# Tuning a nanobody against a Wohlfahrtiimonas lysozyme inhibitor

The binder covers a patch of strands and adjoining loops on the membrane-bound lysozyme inhibitor of C-type lysozyme from Wohlfahrtiimonas. This surface mixes acidic side chains, aromatic rings and exposed backbone around glycines.

Target sequence: MKKAIKIITLSAAALALGACATTEPSAFKGYETATVENYVCGADKVTATFMNNDQNSIALVSVNGEAPVLLANVISASGAKYAGGIYELWTKGKTATFTNFMGQSKNGVACKSAS

Starting nanobody: DVQLVESGGGLVQAGGSLRVSCAASGRTRSIRGMGWFRQAPGKEREFVAAINLLSGSTYYADSVKGRFTISRDSAKNTVYLQMNSLKPEDTAVYYCAALKVNVDLFLFKEKYYDYWGQGTQVTVSS

Structure prediction before any mutation:
Amino acid sequence: MKKAIKIITLSAAALALGACATTEPSAFKGYETATVENYVCGADKVTATFMNNDQNSIALVSVNGEAPVLLANVISASGAKYAGGIYELWTKGKTATFTNFMGQSKNGVACKSAS
Amino acid sequence: DVQLVESGGGLVQAGGSLRVSCAASGRTRSIRGMGWFRQAPGKEREFVAAINLLSGSTYYADSVKGRFTISRDSAKNTVYLQMNSLKPEDTAVYYCAALKVNVDLFLFKEKYYDYWGQGTQVTVSS
Repeated sequence: MKKAIKIITLSAAALALGACATTEPSAFKGYETATVENYVCGADKVTATFMNNDQNSIALVSVNGEAPVLLANVISASGAKYAGGIYELWTKGKTATFTNFMGQSKNGVACKSAS
Repeated sequence: DVQLVESGGGLVQAGGSLRVSCAASGRTRSIRGMGWFRQAPGKEREFVAAINLLSGSTYYADSVKGRFTISRDSAKNTVYLQMNSLKPEDTAVYYCAALKVNVDLFLFKEKYYDYWGQGTQVTVSS
């Protein structure tokens, strides 16, 4: 009775939202989104979307809700380092360090995962 | 598209040494890290050791530091776990795993690993 009508409406809305929300730009075709990590790096909220294909590892980094900046995985003596624009995100062991090269600190800021 | 095969498990007396190996095949260019996990009877699977295949950084659980060494061959398709000064508490099935994302924090947690081997039994008798 009344439940069937509500179920039909929800199903139609869910399909429309799912189809529209999942379209990727053609420039990133072939990349897999491995995970989205939310960090707190001092006063900054840093959201990193890690994506990869067979050849490349990249991170799309949004600082405080701003438009994402692309960081590419670069060579490092230890850990995993992503660099691009004015930013660097360096993960080593259980730590992460975020550097804004136009900011005040050359050594970056320690980050904690936000749950 | 990536297969992991462990070998080298067996029975060894306490204080002894054993080396287990994990050979990766298939689309191996996609993997960025490899690690070892173990599961003792009646316990949850736990992290043992991992290596970042790009930087060469290695990481160990506190319970094995100084006794176990993870390494790899020059082709980066095989990783090894050298286990020295073995204790009965090290008795477990040892699983090799590989992941596709180059983030060192992920090396410690099994949920981030995309590929798993079948496991190899290591038994340490007193």

Numbering runs sequentially along each chain, with no antibody scheme. All structures and binding outcomes here are computed, not measured. Each round mutates the baseline, meaning the best design so far. Mutations always refer to the binder.

## Round 1: Y59W+L105Q

Y59 in CDR2 lies against target G93 and hydrogen-bonds to its backbone. L105 in CDR3 pairs backbones with G93 and leans on target K94. Swap in Y59W+L105Q and the binder ends up stronger in the prediction, becoming the baseline.

W59 trades its hydrogen bond for contact with target K92. Q105 keeps the backbone pairing and adds bonds to target Y39 and the K94 backbone. An amide plausibly suits this polar spot, though either mutation could be responsible.

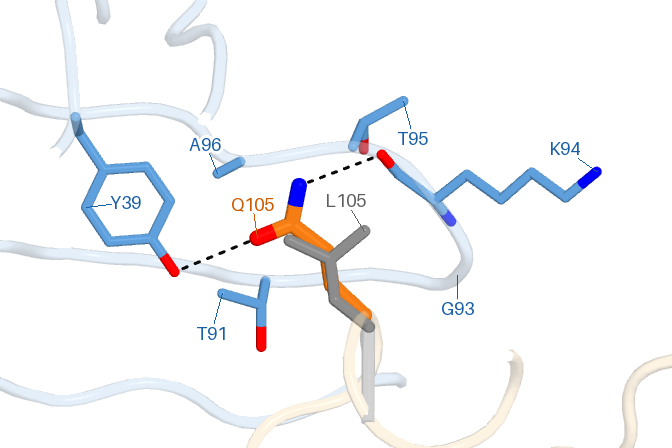
L105Q beside target Y39, G93 and K94, with the old side chain gray, the new one orange and target residues blue. In every panel, a dashed line is a polar contact in that particular model; the text follows the consensus of the predictions, so the two can differ.

## Round 2: V103Y+D104Y

In CDR3, V103 rests on target F50 and T91, while D104 fits against target G79 and the T91–G93 stretch. The V103Y+D104Y variant is likely to bind far less avidly than the baseline.

No reliable complex emerges, perhaps because the rings crowd a close fit.

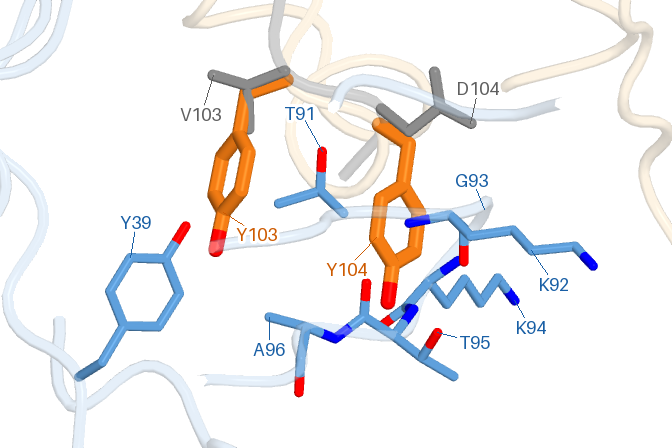
V103Y+D104Y laid onto the baseline's pose, near target Y39 and T91–A96.

## Round 3: R32K+S55G

R32 in CDR1 hydrogen-bonds to target S57 and the backbone of N53 and D54. S55 in CDR2 touches target S78. With R32K+S55G, the binder is predicted to hold the target about as firmly, so the baseline stays.

K32 keeps only the D54 bond, and G55 makes no lasting contact. The lost interactions appear dispensable here.

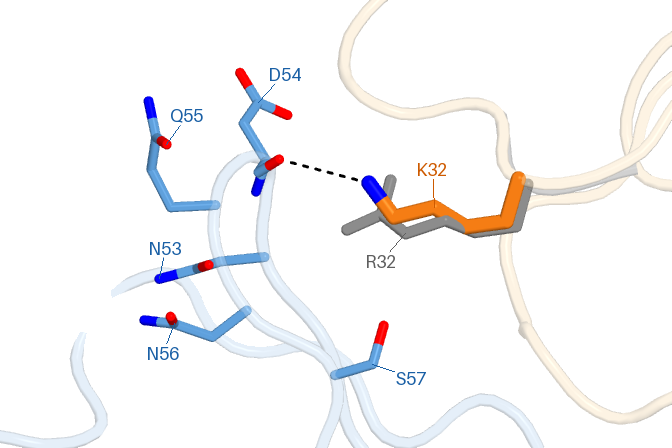
R32K beside the target's N53–S57 stretch.

## Round 4: N102V

N102 in CDR3 hydrogen-bonds to target N73 and, through its backbone, to target Y82. Swap in N102V and the modelled binder ends up much weaker.

Its placement becomes uncertain. Valine has no amide to offer N73, and its branching may also distort the loop.

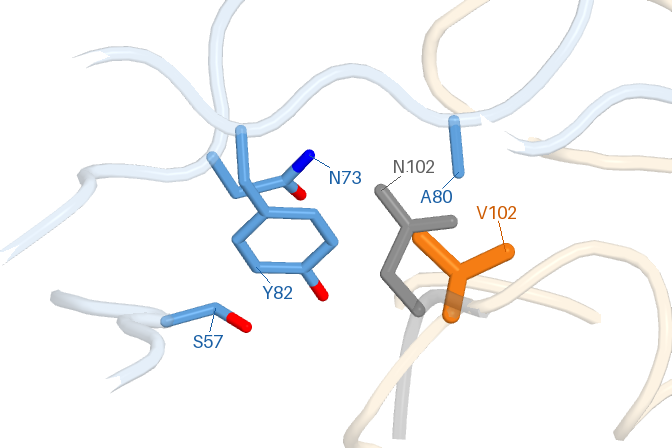
N102V near target N73, A80 and Y82.

## Round 5: F108D

F108 in CDR3 covers target G93 and K94. The F108D variant is likely to bind far less avidly than the baseline.

The model finds no convincing arrangement. A carboxylate near lysine might look attractive, but the ring's broad nonpolar face probably matters more.

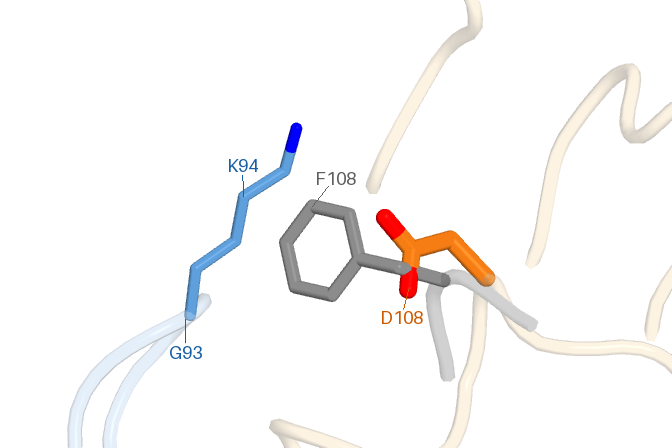
F108D beside target G93 and K94.

## Round 6: F108H+Y112N

F108 sits over target G93 and K94, and Y112, also in CDR3, touches and hydrogen-bonds to target E37. With F108H+Y112N, the binder is expected to hold the target much less firmly.

The complex is unresolved. Both replacements are smaller and more polar, so lost aromatic surface is a plausible cause.

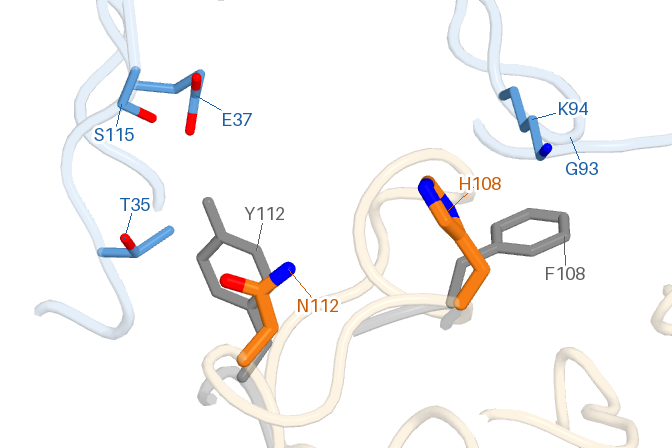
F108H+Y112N near target T35, E37, G93 and K94.

## Round 7: R32I+V103T

R32 bonds to the target's N53 loop and S57, while V103 meets target F50 and T91. Swap in R32I+V103T and the binder ends up far weaker by prediction.

There is no trustworthy structure to inspect. Isoleucine lacks the hydrogen bonding that lysine partly preserved, and threonine brings a hydroxyl to a nonpolar contact. Either could hurt.

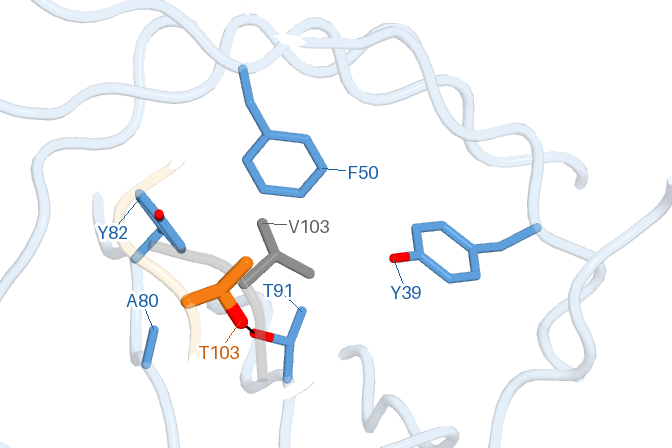
V103T among target F50, Y82 and T91.

## Round 8: S30R

S30 in CDR1 only grazes target D54. The S30R variant is likely to bind about as well as the baseline and is not kept.

R30 forms salt bridges with target E32 and D54, while Y112 loses its packing against target E37. The cost of desolvating these charges may cancel their attraction.

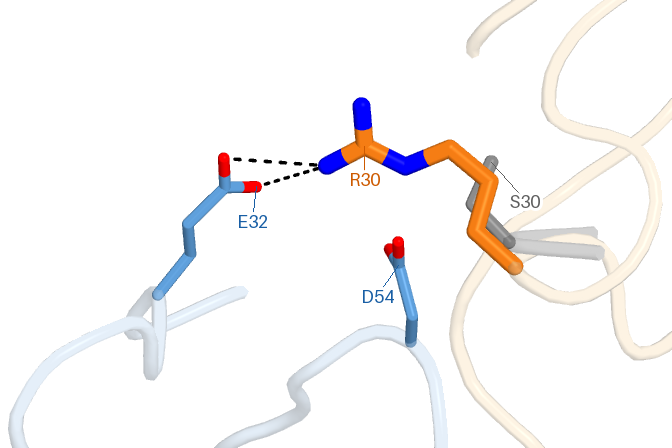
S30R with target E32 and D54.

## Round 9: S55T+Q105L

S55 touches target S78, and Q105 bonds to target Y39 and the G93–K94 backbone. With S55T+Q105L, the predicted hold on the target is much looser.

No dependable binding mode appears. Leucine gives up the amide's bonds, but the starting design docked with it, so threonine's extra methyl is also a suspect.

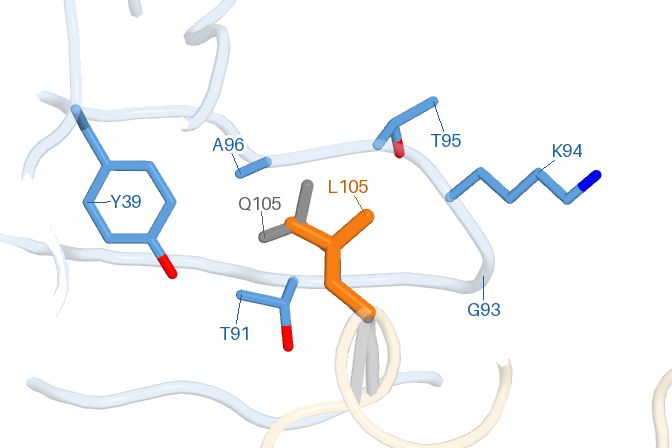
Q105L near target Y39, T91, G93 and K94.

## Round 10: F106Y

F106 in CDR3 lies across target T35, E37 and F50. Swap in F106Y and the computed result is a stronger binder, which becomes the baseline.

The ring stays against T35 and E37, and Y106 now hydrogen-bonds to both. Binder R27 also gains a salt bridge to target E32, while Q105 loses its bond to the K94 backbone. The hydroxyl probably helps by satisfying polar groups that phenylalanine merely covered.

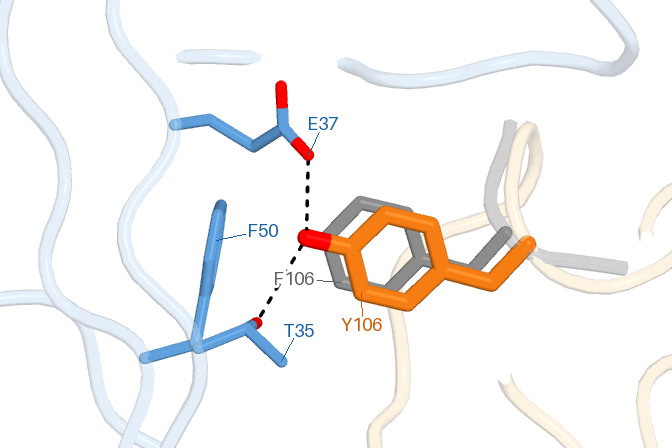
F106Y against target T35, E37 and F50.

## Round 11: S30Y+F108W

S30 sits at the edge of target D54, and F108 lies over target G93 and K94. The S30Y+F108W variant is likely to bind far less avidly than the baseline.

Yet Y30 hydrogen-bonds to target E32 and touches target N52 and N53, and W108 retains the old ring's partners. These contacts do not explain the drop.

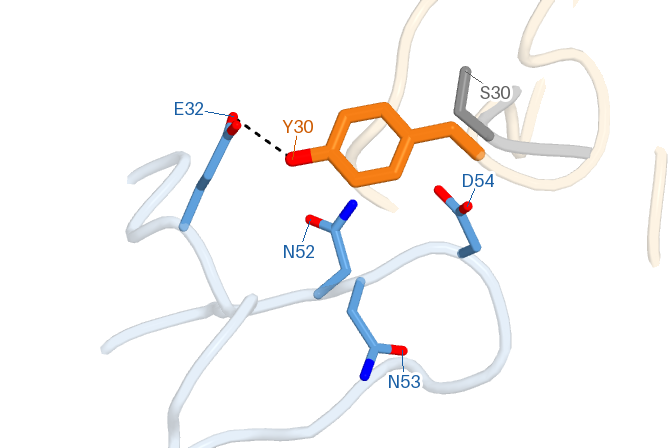
S30Y near target E32, N52, N53 and D54.

## Round 12: S55Y+F108G

S55 touches target S78 and, in this baseline, bonds to the target's G79 backbone. F108 covers target G93 and K94. With S55Y+F108G, the binder is modelled as holding on far less firmly.

Its position is poorly defined. Removing the F108 ring could account for this, though tyrosine may also crowd CDR2.

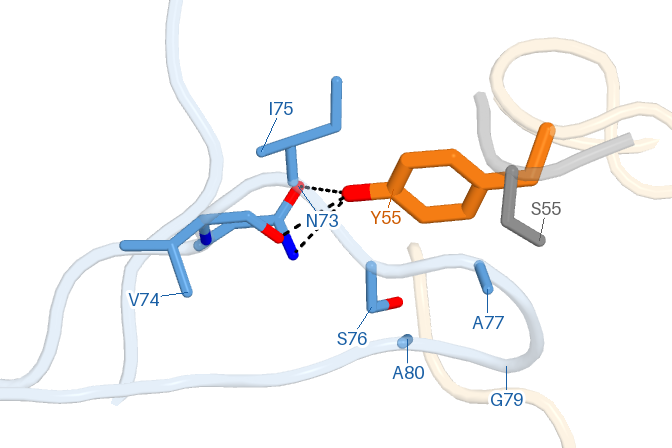
S55Y beside target N73–A77, G79 and A80.

## Round 13: S55Y+S57L

Binder S55 and S57, both in CDR2, each touch target S78 and bond to the G79 backbone. Swap in S55Y+S57L and the binder ends up much weaker in the model.

Y55 bonds to the target's V74 backbone instead, and L57 merely touches S78. Binder N52 loses its G79 bond too, suggesting that bulky side chains disrupt a network built from small polar ones.

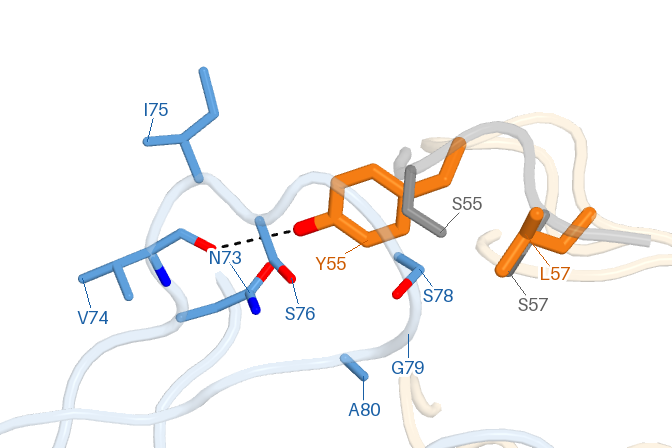
S55Y+S57L around target V74, S78 and G79.

## Round 14: S57L+Y106L

Binder S57 bonds to the target's G79 backbone, and Y106 to target T35 and E37. The S57L+Y106L variant is likely to bind much less avidly than the baseline.

No credible complex forms. Neither leucine side chain can hydrogen-bond, so both sites may suffer.

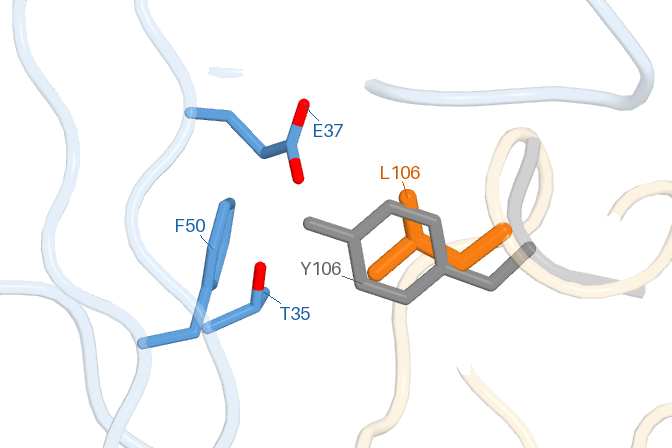
Y106L near target T35, E37 and F50.

## Round 15: L54Q+W59Y

L54 in CDR2 just brushes target N73, and W59 rests on target K92 and G93. With L54Q+W59Y, the binder is predicted to hold the target more firmly, and both mutations are kept.

Q54 hydrogen-bonds to N73, and the restored Y59 regains its bond to the G93 backbone. Binder R27 loses its bridge to target E32, and V103 its contact with target T91. The added bonds plausibly outweigh these losses, though their shares cannot be separated.

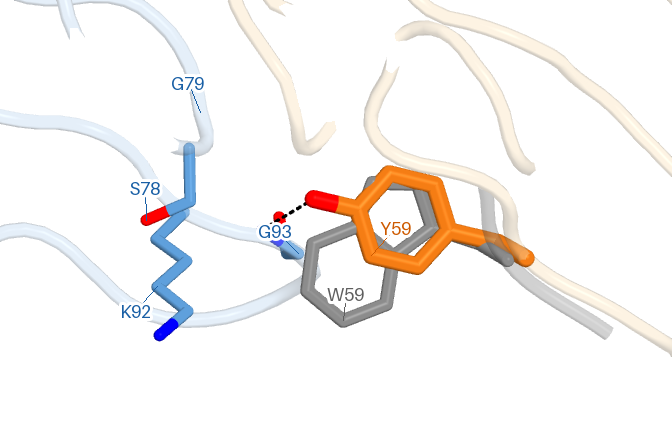
W59Y near target S78, G79, K92 and G93.

## What this target wants

The best design comes from round 15 and differs from the start by L54Q+L105Q+F106Y. Its interface is modelled with confidence, and its predicted binding is far stronger than the starting nanobody's.

Final sequence: DVQLVESGGGLVQAGGSLRVSCAASGRTRSIRGMGWFRQAPGKEREFVAAINLQSGSTYYADSVKGRFTISRDSAKNTVYLQMNSLKPEDTAVYYCAALKVNVDQYLFKEKYYDYWGQGTQVTVSS

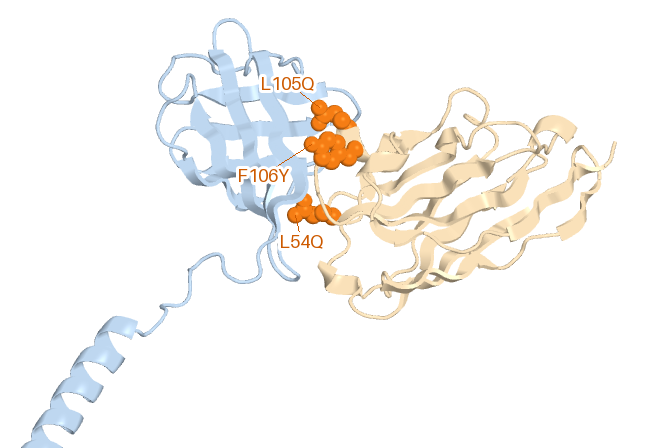
The whole final complex, with the target pale blue, the binder pale orange and side chains that differ from the start as orange spheres.

The predictions favor a CDR3 that keeps N102 for target N73 and Y82, and phenylalanine at 108 over target G93 and K94. They also favor tyrosine at 106, bonding to target T35 and E37. Single mutations support each of these choices. Evidence from pairs points to compact V103 against target F50, D104 and Q105 along the target's T91–K94 stretch, and retaining Y112.

In CDR2, the models prefer small polar residues at 52, 55 and 57 around target G79, although glycine is tolerated at 55. Q54 and Y59 supply hydrogen bonds to target N73 and G93. CDR1 seems to accept either arginine or lysine at 32, and extra charge at 30 brings no predicted gain.

The changes to avoid, on these predictions, are added bulk at 55, 57, 103 or 104, replacing F108, and exchanging well-paired polar side chains for aliphatic ones. The most promising changes preserve a side chain's approximate size while giving a nearby polar target group a partner.